Biochemist: What is the starting design, and how does it sit?

Structural biologist: It is an antibody Fv against succinate dehydrogenase assembly factor 2 from Methylicorpusculum.

Target: MANISQLRWQCRRGTLELDLMLMRYLEACYECASPDEQAWFVELLTLQDNVLMPLLMGEQQAETENLRFIVEKIRSVPPSQSVSP

Starting Fv: VH: DVQLQESGPSLVKPSQTLSLTCSVTGDSVSNLDLSWIRKFPGNRLEYMGFVDDSDFRGYNPSLKSRISITRDTSKNQYYLDLNSVTTEDTATYYCANKQYDYWGQGTLVTVSA VL: DIVLTQSPATLSVTPGNSVSLSCRASQSVELLLHWYQQKSHESPRLLIKYASQRMSGIPSRFSGSGSGTDFTLSINSVETEDFGMYFCQQIWGDPETFGGGTKLEIK

Folding the sequences together gives this model.
């Protein structure tokens, strides 16, 4: 069983942009995602901020298809006020 | 750099509350996310719980009826209270940040009548 | 709880030789596995985070690998300062758990 508290903690990078993007994905998408997508998100969270920031800002593409998929998913989440059921 | 130090009584009687303090010093280290871990005789480590910088708390389910982790941000102190202790709570108690790259030195607490 | 089984319990090695320490999880923990060294009367020292990311200041002879359920800590050319206890920790599940440890000792 996933430790949501640990994942929430890992989303908090100390940079406003990263924190907002990662947290809104976690809150809106993670628990309903497939096991594969969940694993890709967890892998993304192990990256350092200097790698992660350009990926989430769209300035670089991830090196693997799996990370590209999850980055695209995270970037597509609308701002937090419009999370749908 | 960040330094963590546990303090509190080294001897507690059964049925009492074990109360420990983790004091944090160093650079700009207010608002750490802080975990408590204990090491039993025989080298078994157990995660006890944490408190984050928004006062969210997560406790090991095996302890959640007896444990309380709190903090005082004005003092950079974090507290562990463990109620109704038995001799099985004898252990070395550590505080660590949630990244686990800073640990206190540990404090041995013996629970004995 | 997710059980981490470390093997062997004790590993005797002559300095200069290489060793591998195993940590096996009872269910997948993805990459959320840390490795620690703990010497007598000291606090745990984080060596490797997230299965394979060596911490700053840790010698390059230490490396980690694995994902899911099977993890390995490798020490190439063991030095005398490396003897002590080694623990794995998973931070995927609730609660987080530690392995029972491997004692690395001089042969």
């Amino acid at each position: 069983m996933a430790n949501i508290s640990q994942l929430r903690w890992q989303c908090r990078r100390g940079t406003l942009e990263l924190d907002l993007m990662l947290m809104r994905y976690l809150e809106a998408c993670y628990e309903c995602a497939s096991p594969d997508e969940q694993a890709w998100f967890v892998e993304l969270l192990t990256l350092q901020d200097n790698v992660l920031m350009p990926l989430l800002m769209g300035e670089q593409q991830a090196e693997t298809e799996n990370l590209r998929f999850i980055v695209e998913k995270i970037r597509s989440v609308p701002p937090s006020q419009s999370v749908s059921p | 750099d960040v330094q963590l130090q546990e303090s509190g009584p080294s001897l507690v009687k059964p049925s009492q509350t074990l109360s420990l303090t983790c004091s944090v010093t160093g650079d700009s280290v207010s608002n750490l996310d802080l975990s408590w871990i204990r090491k039993f005789p025989g080298n078994r480590l157990e995660y006890m719980g944490f408190v984050d910088d928004s006062d969210f708390r997560g406790y090991n389910p095996s302890l959640k009826s007896r444990i309380s982790i709190t903090r005082d941000t004005s003092k950079n102190q974090y507290y562990l209270d463990l109620n109704s202790v038995t001799t099985e709570d004898t252990a070395t108690y550590y505080c660590a940040n949630k990244q686990y790259d800073y640990w206190g030195q540990g404090t041995l607490v013996t629970v004995s009548a | 709880d997710i059980v981490l089984t470390q093997s062997p319990a004790t590993l005797s090695v002559t300095p200069g030789n290489s060793v591998s320490l195993s940590c096996r999880a009872s269910q997948s923990v993805e990459l959320l596995l840390h490795w620690y060294q703990q010497k007598s009367h000291e606090s745990p020292r984080l060596l490797i985070k997230y299965a394979s990311q060596r911490m700053s200041g840790i010698p390059s002879r230490f490396s980690g690998s694995g994902s899911g359920t099977d993890f390995t800590l490798s020490i190439n050319s063991v030095e005398t300062e490396d003897f002590g206890m080694y623990f794995c920790q998973q931070i995927w599940g609730d609660p987080e758990t530690f392995g029972g440890g491997t004692k690395l000792e001089i042969k």

Every structure and binding verdict here comes from computation, not experiment. Numbering runs sequentially along each chain; H: and L: mark the antibody's heavy and light chains, and unprefixed residues are the target's.

H:Lys98 and H:Gln99 lie against the helical Trp9, H:Asp33 hydrogen-bonds to it, and H:Asp52 forms a salt bridge with Arg12. The light chain covers Ala2, Val42, Glu43 and Thr46, and hydrogen-bonds to Gln10 and Thr46's backbone.

Biochemist: What does H:Q99I do in CDR-H3?

Structural biologist: It ranks worse. Glutamine rests on Trp9, whereas the isoleucine mutant has no reliable pose. A stiff, branched side chain may fit poorly here.

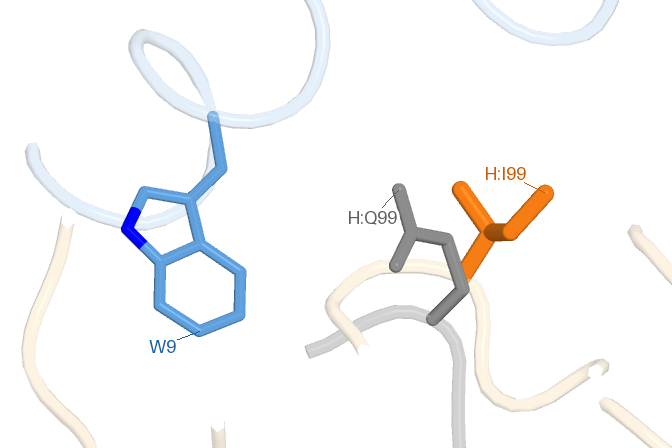
H:Q99I beside Trp9, with the old side chain gray, the new one orange and target residues blue. These views use one predicted model apiece and draw its polar contacts as dashes; a bond that most other predictions lack is treated as absent in the text.

Biochemist: And H:K98L next door?

Structural biologist: That comes out far behind in the prediction. Lysine's long chain lies against Trp9, but with leucine the docking is uncertain. Hydrophobicity alone seems insufficient.

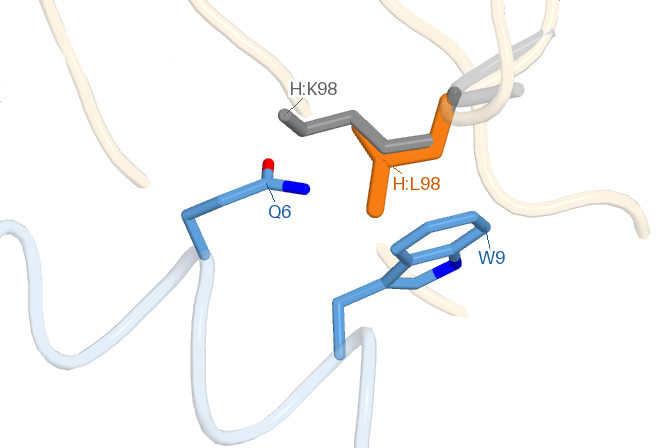
H:K98L laid onto the earlier pose, with Gln6 and Trp9.

Biochemist: How about H:D33V, H:Q99F, L:W92L and L:G93Y together?

Structural biologist: Predicted affinity decreases. The edits replace two Trp9 partners, the tryptophan covering Ala2 and Val42, and a glycine grazing Asn3. No dependable pose emerges, and no single edit can be blamed.

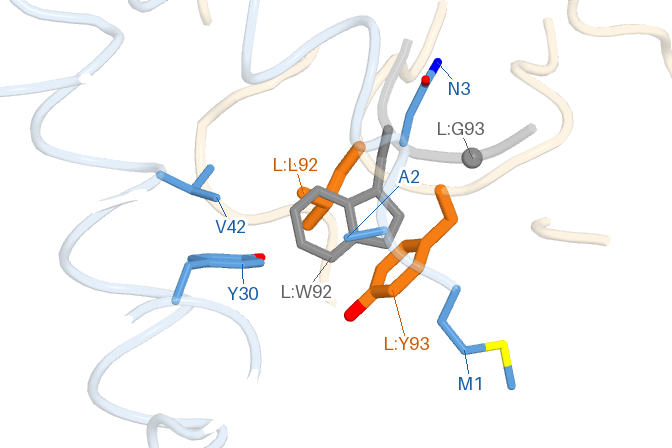
L:W92L and L:G93Y with Met1, Ala2, Asn3, Tyr30 and Val42.

Biochemist: What about H:K98F with L:E30P?

Structural biologist: The modelled interaction gets stronger, making this the running best. H:Phe98 keeps the Trp9 contact, adds Ser5 and hydrogen-bonds to Gln6 through its backbone. In CDR-L1, proline meets Ala39 where glutamate met Val42. A flat ring plausibly suits Trp9's indole, though the edits share the credit.

Elsewhere, H:Asp33 replaces H:Asp52 in bridging to Arg12, CDR-L3 gains backbone hydrogen bonds to Met1 and Asn3, and L:Tyr50 loses its bond to Gln10.

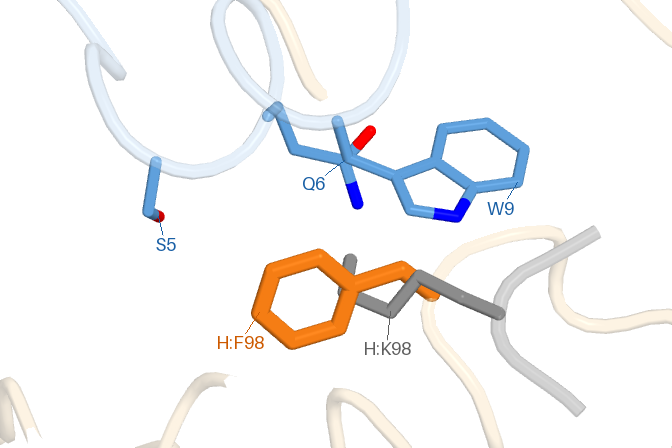
H:K98F with Ser5, Gln6 and Trp9.

Biochemist: Suppose that ring gains a hydroxyl, H:F98Y?

Structural biologist: It ranks worse. Tyrosine retains Trp9 but loses Ser5 and the Gln6 bond, although H:Asp33 regains its bond to Trp9. The hydroxyl may shift a closely fitted ring.

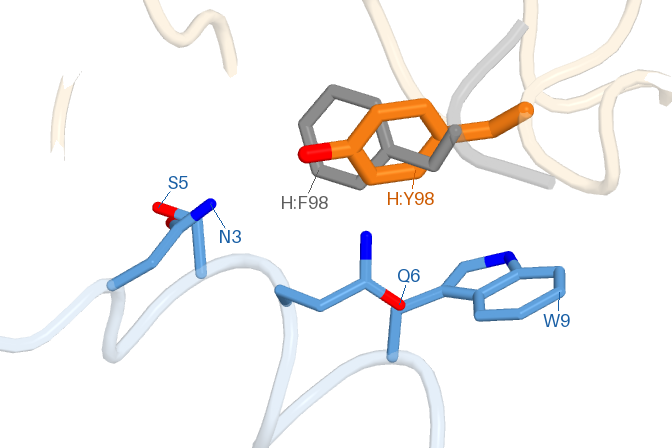
H:F98Y with Asn3, Ser5, Gln6 and Trp9.

Biochemist: And H:F98W with H:Y100S?

Structural biologist: The pair is predicted to diminish binding greatly. It enlarges the ring beside Ser5 and Trp9 and removes one that brushes Gln6, leaving no trustworthy pose. Either edit could be responsible.

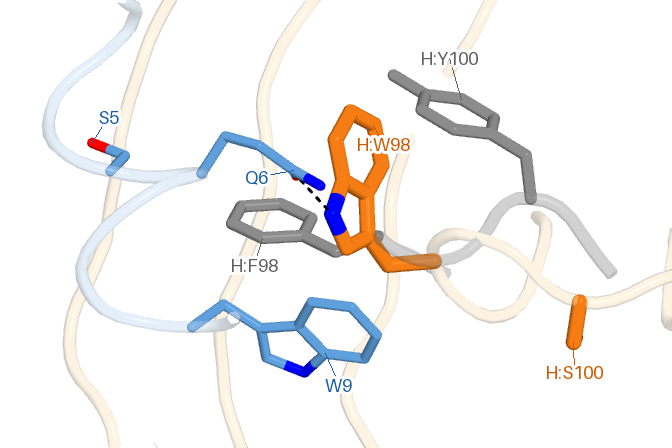
H:F98W and H:Y100S with Ser5, Gln6 and Trp9.

Biochemist: What does H:F56Y do in CDR-H2?

Structural biologist: Predicted affinity is essentially unchanged, so the running best stands. Neither ring holds a steady target contact, and L:Leu31 slips off Thr46 at no evident cost.

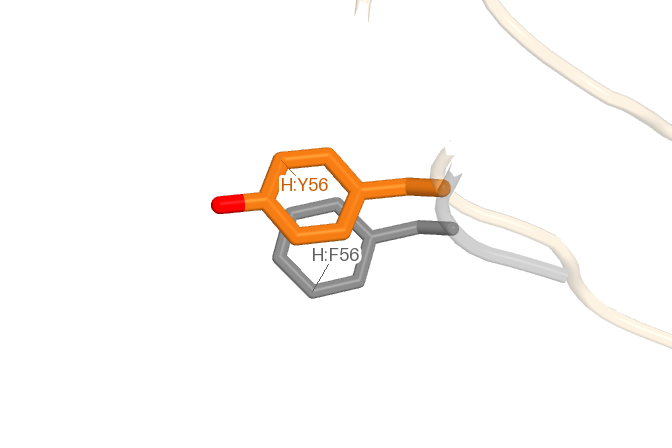
H:F56Y, with no target residue close enough to draw.

Biochemist: What about H:Q99A?

Structural biologist: It comes out ahead in the prediction and is carried forward. Alanine still touches Trp9, while L:Leu31 leaves Thr46 and L:Tyr50 leaves Gln10. The contacts don't explain the gain, but given the isoleucine mutant, a small side chain may fit more comfortably.

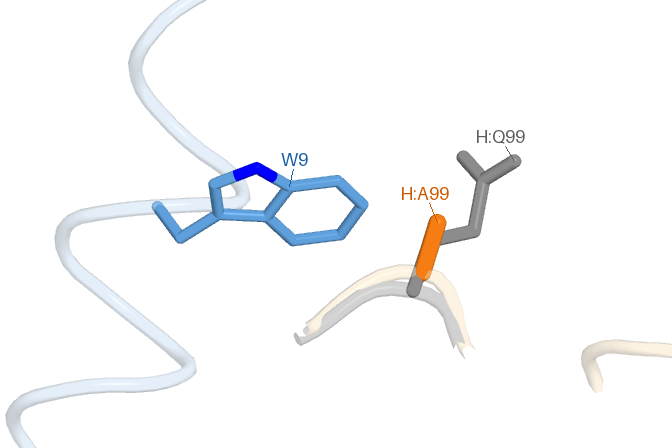
H:Q99A beside Trp9.

Biochemist: And H:F56Y on this background?

Structural biologist: It ranks about the same and is not kept. Tyrosine just grazes Arg8, where phenylalanine has no steady contact, apparently too little to matter.

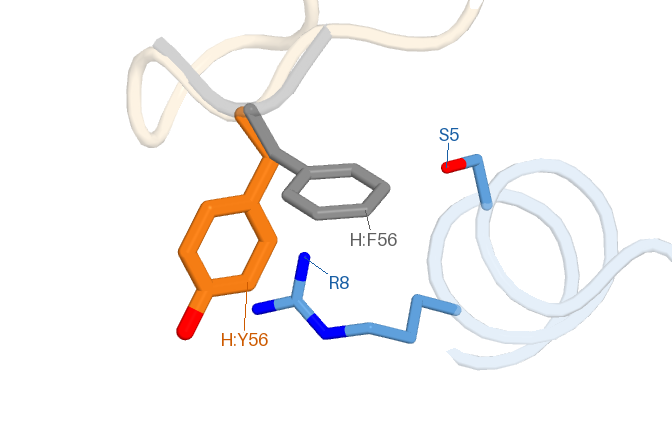
H:F56Y with Ser5 and Arg8.

Biochemist: How does H:Y100V fare?

Structural biologist: Predicted affinity decreases sharply, and the pose becomes uncertain. Tyrosine only brushes Gln6, so direct contact hardly explains it. The ring may support CDR-H3's shape.

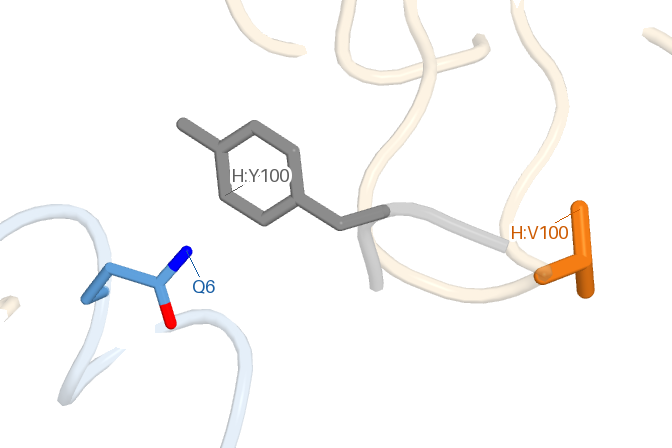
H:Y100V laid onto the earlier pose, with Gln6.

Biochemist: What about H:F50V with L:L32I?

Structural biologist: The modelled interaction gets much weaker, with no settled pose. H:Phe50 lies against Ser5 and L:Leu32 against Val42. Both replacements branch near the backbone and may fill those spaces poorly, but their effects can't be separated.

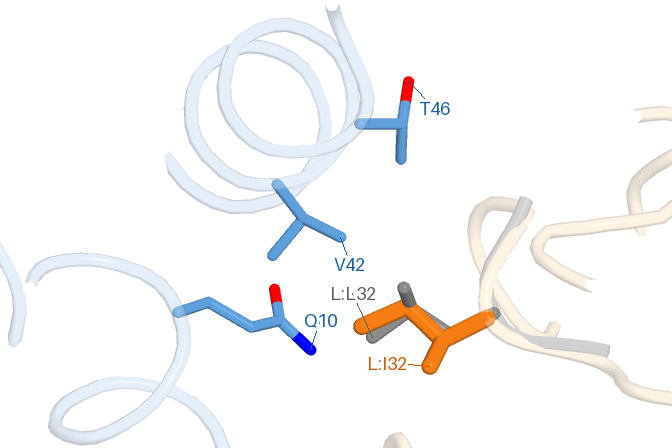
L:L32I with Gln10, Val42 and Thr46.

Biochemist: And H:D33G with H:D53T?

Structural biologist: That mutant ranks far worse and has no convincing pose. Both aspartates form salt bridges with Arg12 in the running best, so removing them together probably leaves its positive charge without a partner.

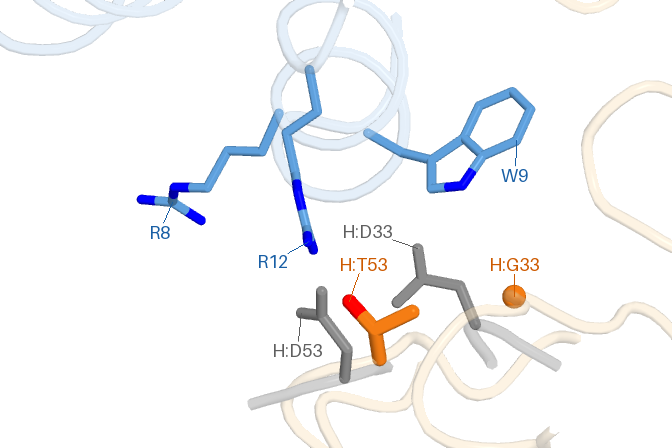
H:D53T and H:D33G with Arg8, Trp9 and Arg12.

Biochemist: What does H:D53Y do alone?

Structural biologist: It is predicted to boost binding and becomes the running best. The salt bridge gives way to a ring lying against Arg12. Aromatic faces suit arginine's flat, charged end, and H:Asp33 remains to balance the charge, which may make a second acid dispensable.

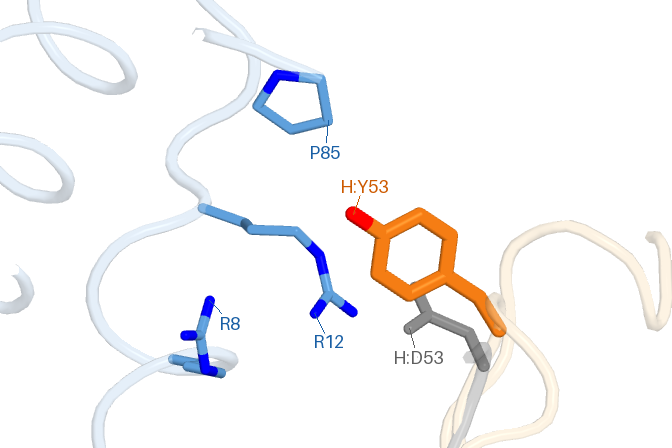
H:D53Y with Arg8, Arg12 and Pro85.

Biochemist: How about H:L34I, H:S54P, H:F56Y and L:G93A?

Structural biologist: Predicted affinity increases, and all four are kept. Positions H:54 and H:56 previously have no steady contact; now proline grazes Arg8 and tyrosine rests against it. H:34 still has no lasting target contact, and L:93 still skims Met1 and Asn3. Since H:F56Y alone is neutral on earlier backgrounds, its new neighbours may help position it, but no edit is isolated.

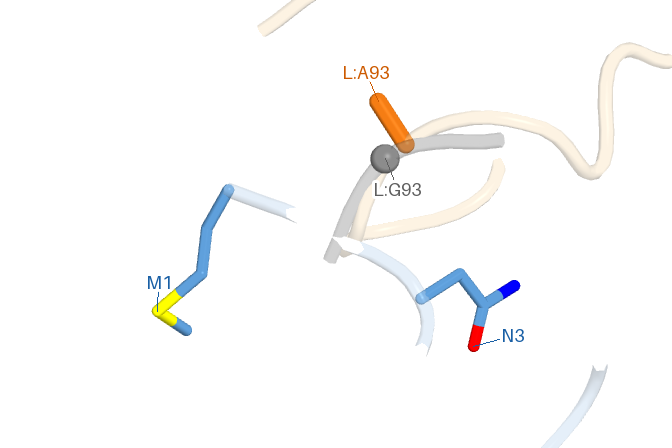
L:G93A with Met1 and Asn3.

Biochemist: And H:Y100V in this setting?

Structural biologist: It comes out far behind in the prediction. Tyrosine's light touch on Gln6 disappears, and so does H:Phe98's backbone bond to that residue. This fits the idea that the ring braces the loop.

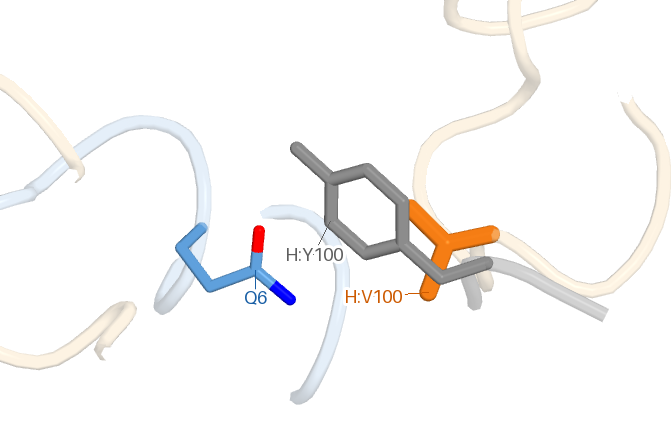
H:Y100V beside Gln6.

Biochemist: What about restoring two original residues, with H:Y53D and H:F98K?

Structural biologist: The modelled interaction gets weaker. Aspartate only skims Arg12, where tyrosine lies against it. Lysine keeps the Gln6 and Trp9 contacts and trades packing on Ser5 for a hydrogen bond, while H:Asp52 also bonds to Ser5. Those polar gains apparently don't make up for losing both rings.

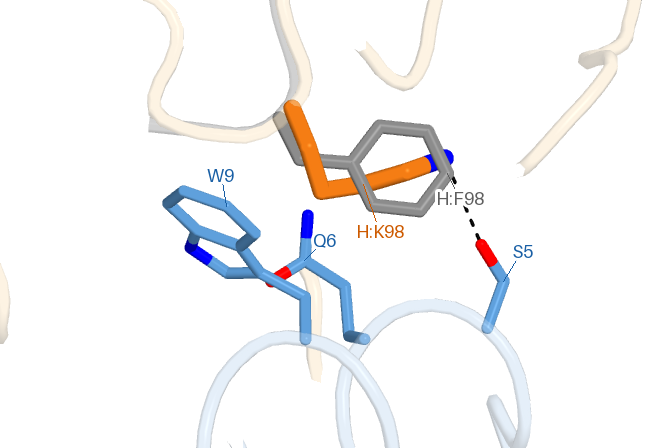
H:F98K with Ser5, Gln6 and Trp9.

Biochemist: Which design is best overall?

Structural biologist: The one carrying H:L34I, H:D53Y, H:S54P, H:F56Y, H:K98F, H:Q99A, L:E30P and L:G93A. It ranks far better than the start, with a confidently predicted interface.

Final Fv: VH: DVQLQESGPSLVKPSQTLSLTCSVTGDSVSNLDISWIRKFPGNRLEYMGFVDYPDYRGYNPSLKSRISITRDTSKNQYYLDLNSVTTEDTATYYCANFAYDYWGQGTLVTVSA VL: DIVLTQSPATLSVTPGNSVSLSCRASQSVPLLLHWYQQKSHESPRLLIKYASQRMSGIPSRFSGSGSGTDFTLSINSVETEDFGMYFCQQIWADPETFGGGTKLEIK

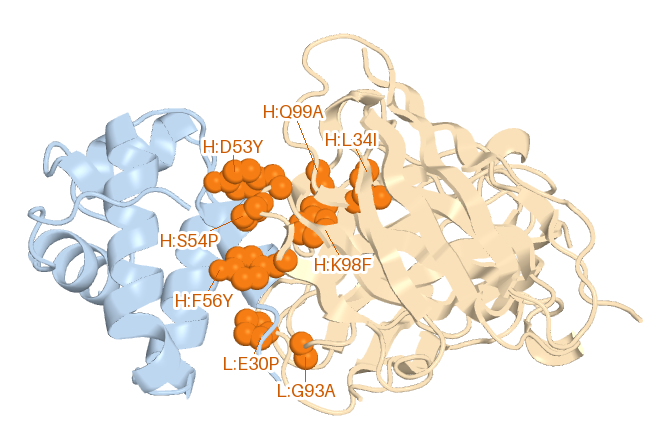
The final complex, with the target pale blue, the binder pale orange and side chains that differ from the start as orange spheres.

Biochemist: So what does this target want from a binder?

Structural biologist: Against the helix bearing Ser5, Gln6 and Trp9, the predictions favor phenylalanine at H:98 and a small residue at H:99, supported by tyrosine at H:100. Each nearby arginine takes an acid and a ring: H:Asp33 and H:Tyr53 for Arg12, H:Asp52 and H:Tyr56 for Arg8.

Other contacts are less well tested individually. H:Phe50 covers Ser5, while L:Pro30, L:Leu31, L:Leu32, L:Tyr50 and L:Trp92 offer largely nonpolar surfaces to the helix spanning Gln38 to Thr46. L:Gln53 bonds to Thr46's backbone, and CDR-L3 holds Met1 and Asn3, mostly through backbone hydrogen bonds.

The predictions argue against leucine or tyrosine at H:98, isoleucine at H:99, replacing H:Phe50 and L:Leu32 together, and stripping both acids from Arg12. They also warn against shrinking H:Tyr100, however little it touches the target.